The binder covered a mostly helical surface of a transcriptional regulator from Companilactobacillus sp., where acidic and polar side chains lie beside hydrophobic ones. The construct may be one domain of that protein. All structures and binding effects were predicted by computation, and none was measured.

Target sequence: MIELSKRKLAYLEELYSDYTNINNLIATRVLELDHPWKQTDENIGGGRSSHISRPQEEIVIKRENDIRLQWLLKLQVAGDKAVEQFTDEQQRMYELKYLSNDYYDWEIVGDIMGCSHTSIYRKRYKFLELLGKQIGYC

Starting nanobody (VHH) sequence: EVQLVESGGGLVQPGGSLRLSCVGSGRTALIKSMGWYRQAPGQEPEFLARITRAESTEYADSVKGRFTISRDLAKSTVYLQMDYLKPEDTAVYYCNARLFRRGAEAWGQGTQVTVSS

In silico complex, binder last:
Amino acid sequence: MIELSKRKLAYLEELYSDYTNINNLIATRVLELDHPWKQTDENIGGGRSSHISRPQEEIVIKRENDIRLQWLLKLQVAGDKAVEQFTDEQQRMYELKYLSNDYYDWEIVGDIMGCSHTSIYRKRYKFLELLGKQIGYC
Amino acid sequence: EVQLVESGGGLVQPGGSLRLSCVGSGRTALIKSMGWYRQAPGQEPEFLARITRAESTEYADSVKGRFTISRDLAKSTVYLQMDYLKPEDTAVYYCNARLFRRGAEAWGQGTQVTVSS
Repeated sequence: MIELSKRKLAYLEELYSDYTNINNLIATRVLELDHPWKQTDENIGGGRSSHISRPQEEIVIKRENDIRLQWLLKLQVAGDKAVEQFTDEQQRMYELKYLSNDYYDWEIVGDIMGCSHTSIYRKRYKFLELLGKQIGYC
Repeated sequence: EVQLVESGGGLVQPGGSLRLSCVGSGRTALIKSMGWYRQAPGQEPEFLARITRAESTEYADSVKGRFTISRDLAKSTVYLQMDYLKPEDTAVYYCNARLFRRGAEAWGQGTQVTVSS
């Protein structure tokens, strides 16, 4: 049985935050890869090819090789699987912590849910563990 | 706030096919699952299909094998592929999203599907 360190727990909170915004993060990265207009220096001297260039194929290869985009896609899958496993309580925690515009800390989430300080941090661990299992932390 | 917009309805002959689309917009991070219902005049609304974020699917027995629900992972879009359509499939088809907020749902305006010669 693998226990999560404090550093891994903090990172899992960041990953849930990224997951909540995952569609925007993916769309932004795709646009950056497809339209590098502000990086004109990269195109110096590359204007004459003796072979037929297929920009669509180059874009697909660039996306498939992009480490950040591939990580975002993996995080999306992991988050989707974690969310699938939420209990009603964990769904409520997710709503309050990540989907509200109030940016509640965990103690406030606990207050709203009627949980003690100790109880909400125990529940936080289990909530984070669901995502941790999907990315191989435990 | 989540908004849903259906498209792809229309007139089709018996035995034909249609593909409905539903595009979600607004705070789509709230969407837990998306599904399809239909309602014919004088009848109760009928559940057809639902898909979760992890792509687990559920179908009503009345449409199993003929209807397929799918989603576009890069967009908050869900599809209903309807094959071997029958006159009894004539109805207004509604897109539904269940939200992470308990009991909260979003509904589209509906799209008419008519199966007739």

Residues are numbered sequentially along each chain, not by an antibody scheme. Mutations always refer to the binder, and each design was built on and compared with the best design so far.

## Design 1: R53N/S56D

In CDR2, R53 hydrogen-bonded to target Y19 and lay against D80, while S56 hydrogen-bonded to target E84. R53N/S56D ranked far worse in silico, and no reliable binding mode emerged. Removing a positive charge and adding a negative one probably suited this acidic patch poorly, though the pair did not separate the two effects.

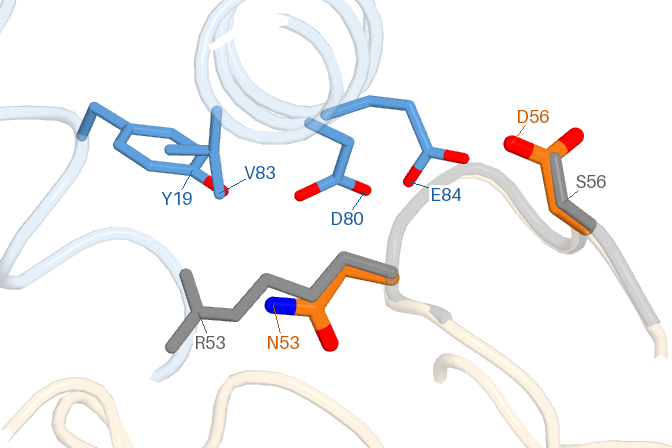
R53N/S56D overlaid on the earlier pose near target Y19, D80, V83 and E84, with old side chains gray, new ones orange and target residues blue. Only one of the repeated predictions is pictured each time, with dashes for its possible hydrogen bonds; some don't hold up in repeat predictions, and the text doesn't count them.

## Design 2: T52E/A54E

T52 and A54 of CDR2 both rested against target E84, with T52 also forming a hydrogen bond. T52E/A54E was computed to be strongly unfavorable, leaving the binder's placement uncertain. Repulsion from E84 and crowding by the longer side chains were both plausible causes.

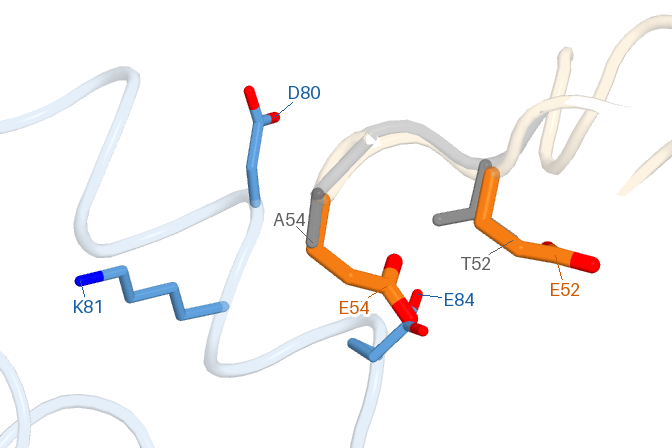
T52E/A54E overlaid on the earlier pose near target D80, K81 and E84.

## Design 3: L30G/A54Y

L30 in CDR1 made a hydrophobic contact with target L99, and A54 sat against target E84. L30G/A54Y scored far below the starting design and could not be positioned reliably. Glycine offers no side chain for packing, and tyrosine may have been too bulky, so either could have been responsible.

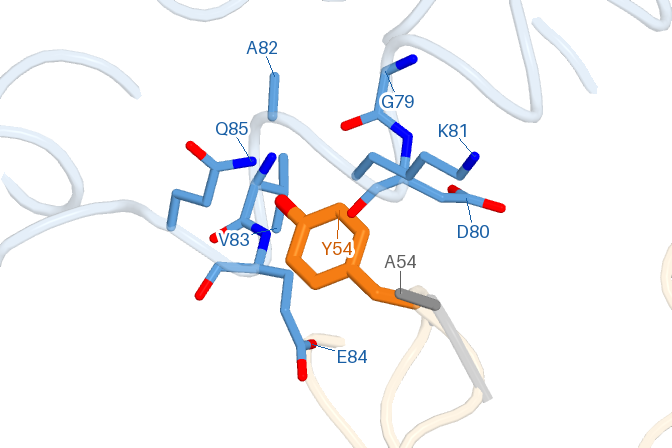
A54Y overlaid on the earlier pose beside target residues G79 to Q85.

## Design 4: R101H

R101 in CDR3 lay along target E95. R101H underperformed in silico. The histidine only grazed E95, although binder F100 gained contact with that residue. Shorter and largely neutral, histidine was probably a poorer partner for the glutamate.

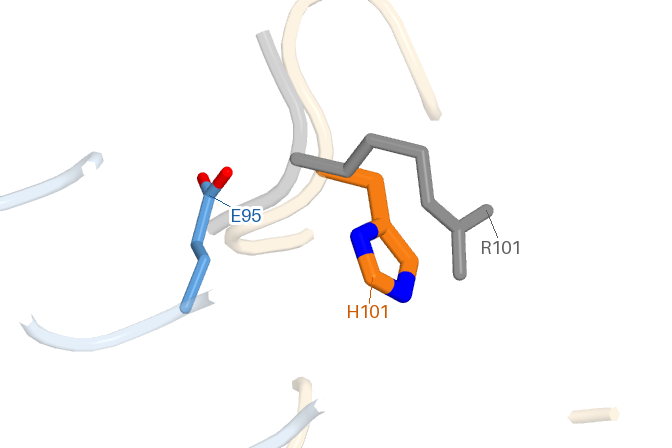
R101H beside target E95.

## Design 5: T52S/F100L

T52 hydrogen-bonded to target E84. F100 in CDR3 nestled among target V83, Q91, Y94 and L99, and its backbone hydrogen-bonded to Q91. T52S/F100L was far inferior by the score, with no dependable model of the complex. Both mutations reduced side-chain volume and may have loosened packing, but their contributions could not be separated.

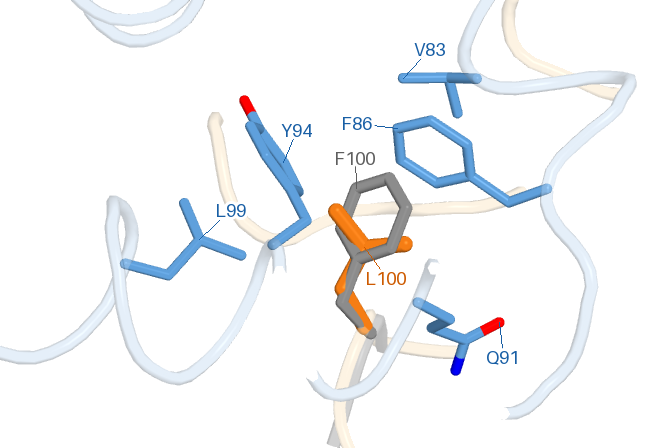
F100L overlaid on the earlier pose among target V83, F86, Q91, Y94 and L99.

## Design 6: E58K

E58 in CDR2 had no persistent contact with the target. E58K ranked about level with the starting design and was not kept. The lysine also stayed clear of the target, suggesting that charge mattered little this far from the interface.

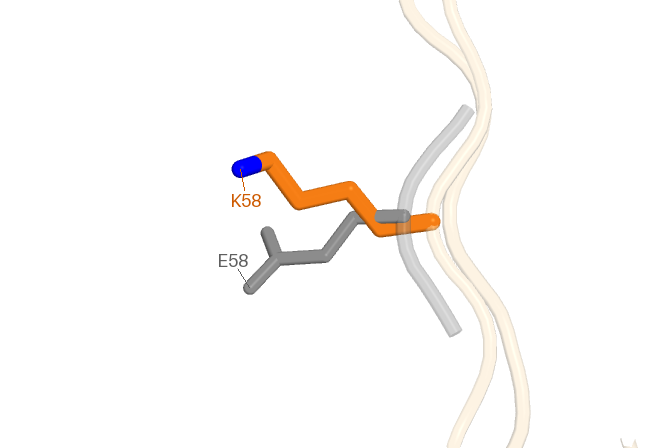
E58K, with no target residue close enough to be drawn.

## Design 7: R27I

R27 in CDR1 hydrogen-bonded to the backbone of target L99. R27I underperformed badly in silico, and its orientation on the target was unresolved. The short, nonpolar isoleucine side chain cannot make that bond, which likely removed an anchor.

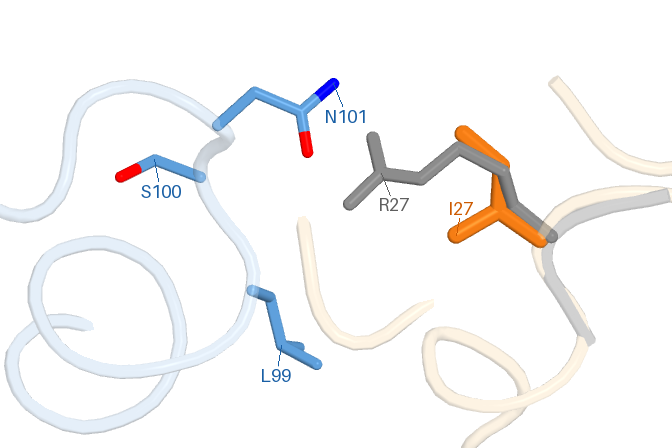
R27I overlaid on the earlier pose near target L99, S100 and N101.

## Design 8: S56D

S56D, this time alone, replaced the serine that hydrogen-bonded to target E84. It scored far below the starting design and gave no trustworthy binding geometry. A hydroxyl donor had become a carboxylate that probably repelled E84. This mutation alone could have accounted for the result of design 1.

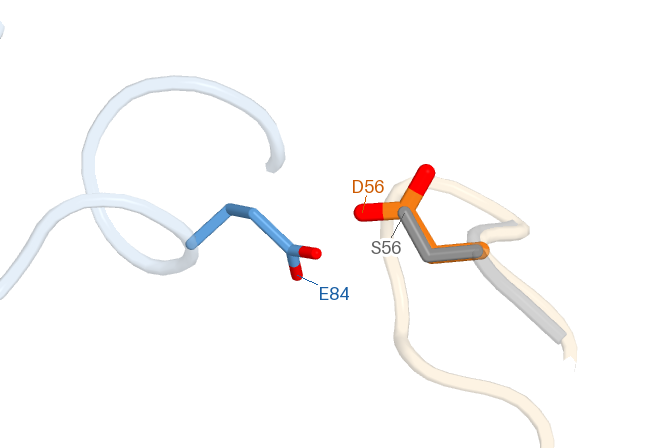
S56D overlaid on the earlier pose beside target E84.

## Design 9: A54V

A54V enlarged the small CDR2 side chain resting on target E84. It was computed to be highly unfavorable, and the binder's position became uncertain. Because valine adds bulk without charge, the result pointed to a tight space, consistent with the glutamate and tyrosine variants.

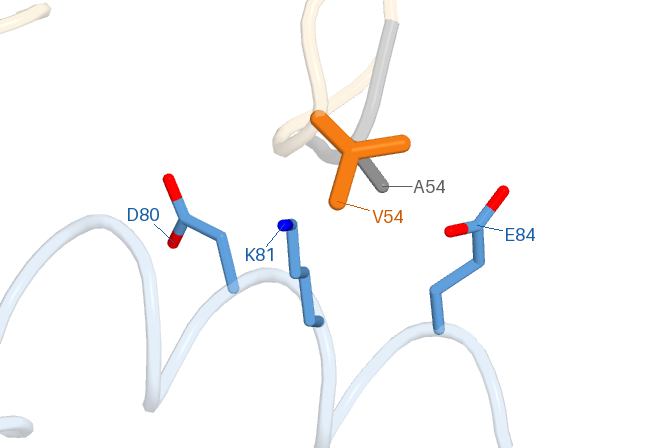
A54V near target D80, K81 and E84.

## Design 10: L99M/R101K

In CDR3, the binder's own L99 brushed target Q91, and R101 rested on target E95. L99M/R101K outperformed the starting design in silico and became the best design so far. M99 still only brushed Q91, K101 kept the contact with E95, and binder A29 now met target T20. Unlike histidine, lysine preserves a long, positive side chain, but neither mutation could be credited alone, and the contacts did not clearly explain the gain.

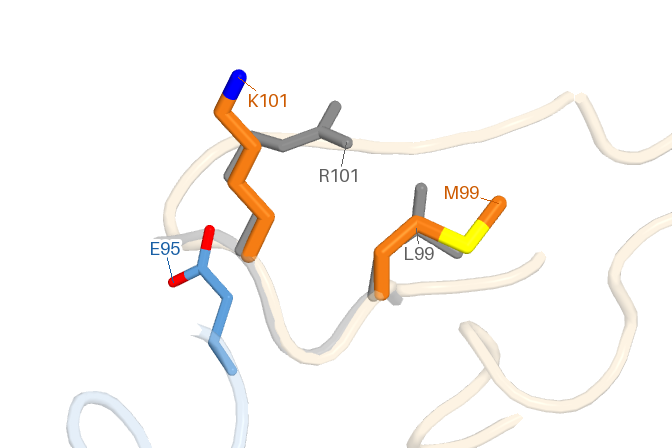
L99M/R101K, with target E95 drawn.

## Design 11: R27Q

R27Q, added to L99M/R101K, replaced the arginine that hydrogen-bonded to the backbone of target L99. It ranked worse in silico than the best design so far. The glutamine lost that bond and made only a glancing contact with target N101. Together with the isoleucine result, this suggested that the position needed arginine's reach or charge as well as polarity.

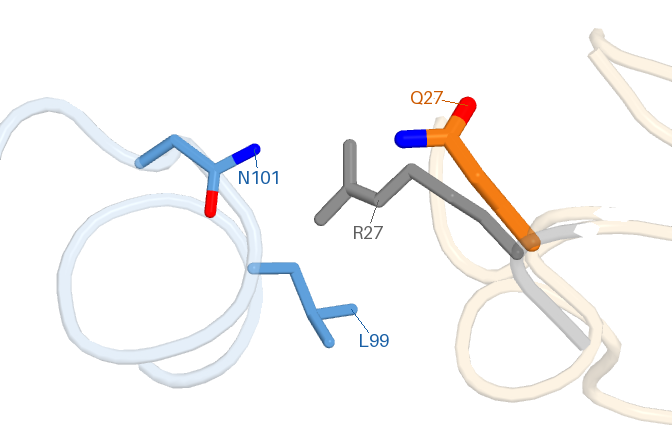
R27Q near target L99 and N101.

## Design 12: R53N/F100L

R53N/F100L altered the arginine contacting target Y19 and D80 and the phenylalanine seated among target V83, Q91, Y94 and L99. The design scored far below the best design so far, and the modelled binder shifted. N53 now hydrogen-bonded to target N23 and lay against Q76, while L100 met target Y19, T20 and L99. Binder I31, L73 and A74 reached target N23, I26 and V30, respectively, but binder R27 and L30 lost target L99, and A29 lost T20. One or both original side chains probably helped hold the earlier orientation.

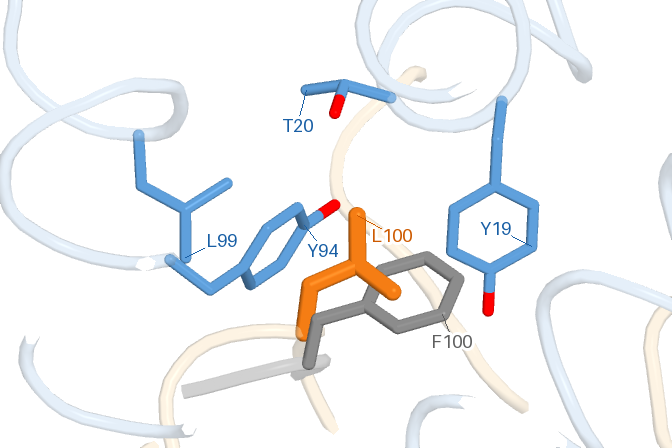
F100L near target Y19, T20, Y94 and L99, with the old binder overlaid on the new pose.

## Design 13: K32I

K32 in CDR1 lay against target Q91 and hydrogen-bonded to it. K32I was markedly inferior by the score. I32 found no lasting partner, and the binder moved so that the backbones of its T28, A29 and I31 hydrogen-bonded to target N23. Binder A29, L30 and T52 lost their links to target T20, L99 and E84, respectively. The lysine's bond to Q91, impossible for an isoleucine side chain, had probably helped set the pose.

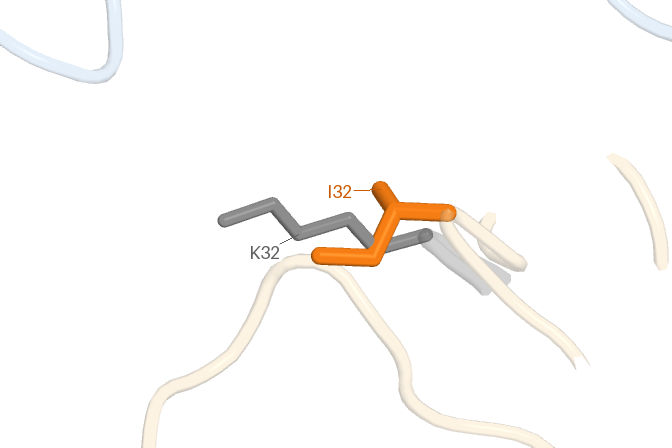
K32I, with the old binder overlaid on the new pose and no target residue close enough to be drawn.

## Design 14: A54R/S56R

A54R/S56R placed arginines where an alanine had rested on target E84 and a serine had hydrogen-bonded to it. The design ranked far worse in silico, with no convincing arrangement of the two chains. Although the charges complemented E84, the side chains were probably too large, in keeping with every other enlargement of A54.

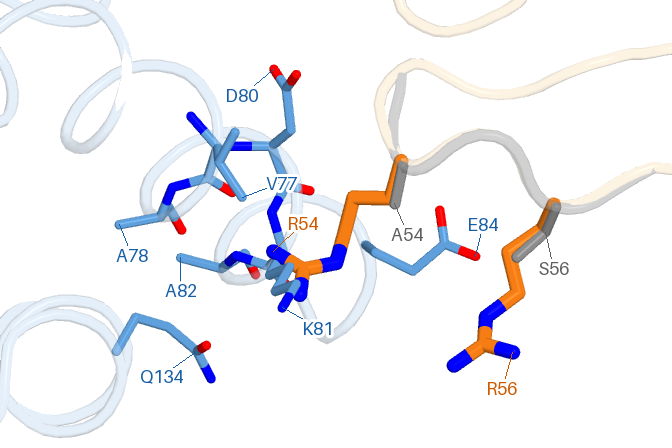
A54R/S56R overlaid on the earlier pose near target residues including D80, K81, E84 and Q134.

## Design 15: R102M

R102 in CDR3 did not consistently touch the target. R102M was computed to be favorable and was carried forward. The methionine made light contact with target D88 and Q91. It may have fitted the edge of the interface better, but such marginal contacts did not establish a reason.

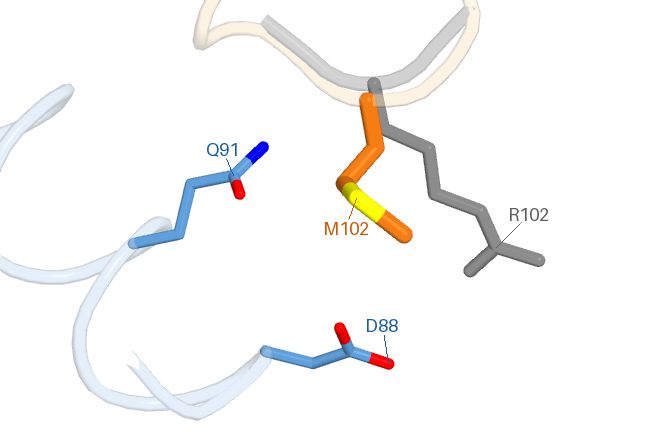
R102M near target D88 and Q91.

## Final design and target preferences

The best design overall was L99M/R101K/R102M, with all its mutations in CDR3. It ranked far better in silico than the starting nanobody, and its interface was predicted with confidence.

Final sequence: EVQLVESGGGLVQPGGSLRLSCVGSGRTALIKSMGWYRQAPGQEPEFLARITRAESTEYADSVKGRFTISRDLAKSTVYLQMDYLKPEDTAVYYCNARMFKMGAEAWGQGTQVTVSS

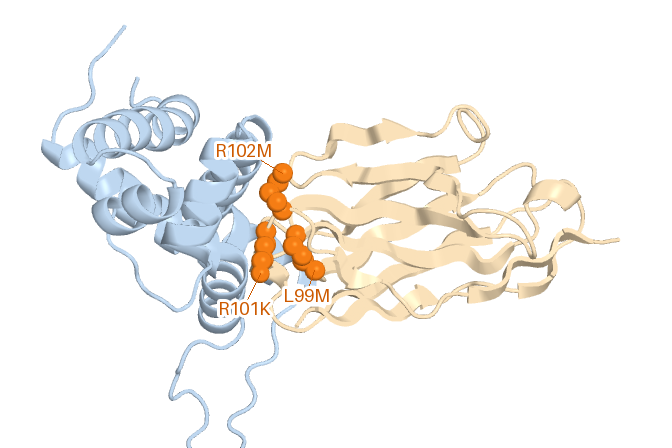
The final complex, with the target pale blue, the binder pale orange and side chains that differ from the start as orange spheres.

The predictions favored a compact CDR2 against target E84, with hydroxyl groups at binder T52 and S56 and a small side chain at A54. Binder R53 hydrogen-bonded to target Y19 and formed a salt bridge with D80 in the final model. In CDR1, the long, basic R27 and K32 were favored for hydrogen bonding to the target's L99 backbone and Q91, respectively.

Hydrophobic packing came from binder L30 on target L99 and from the aromatic F100 among target V83, Q91, Y94 and L99. Binder L30, T52, R53 and F100 were only mutated in pairs, so their individual importance remained an inference. Elsewhere in CDR3, the predictions favored a long, positive side chain at 101 facing target E95 and methionine at 102, while methionine at 99 was favored only as tested with K101.

The calculations argued against acidic side chains facing target E84, added bulk at binder position 54, and shorter, uncharged replacements for the binder's basic residues at 27, 32 and 101.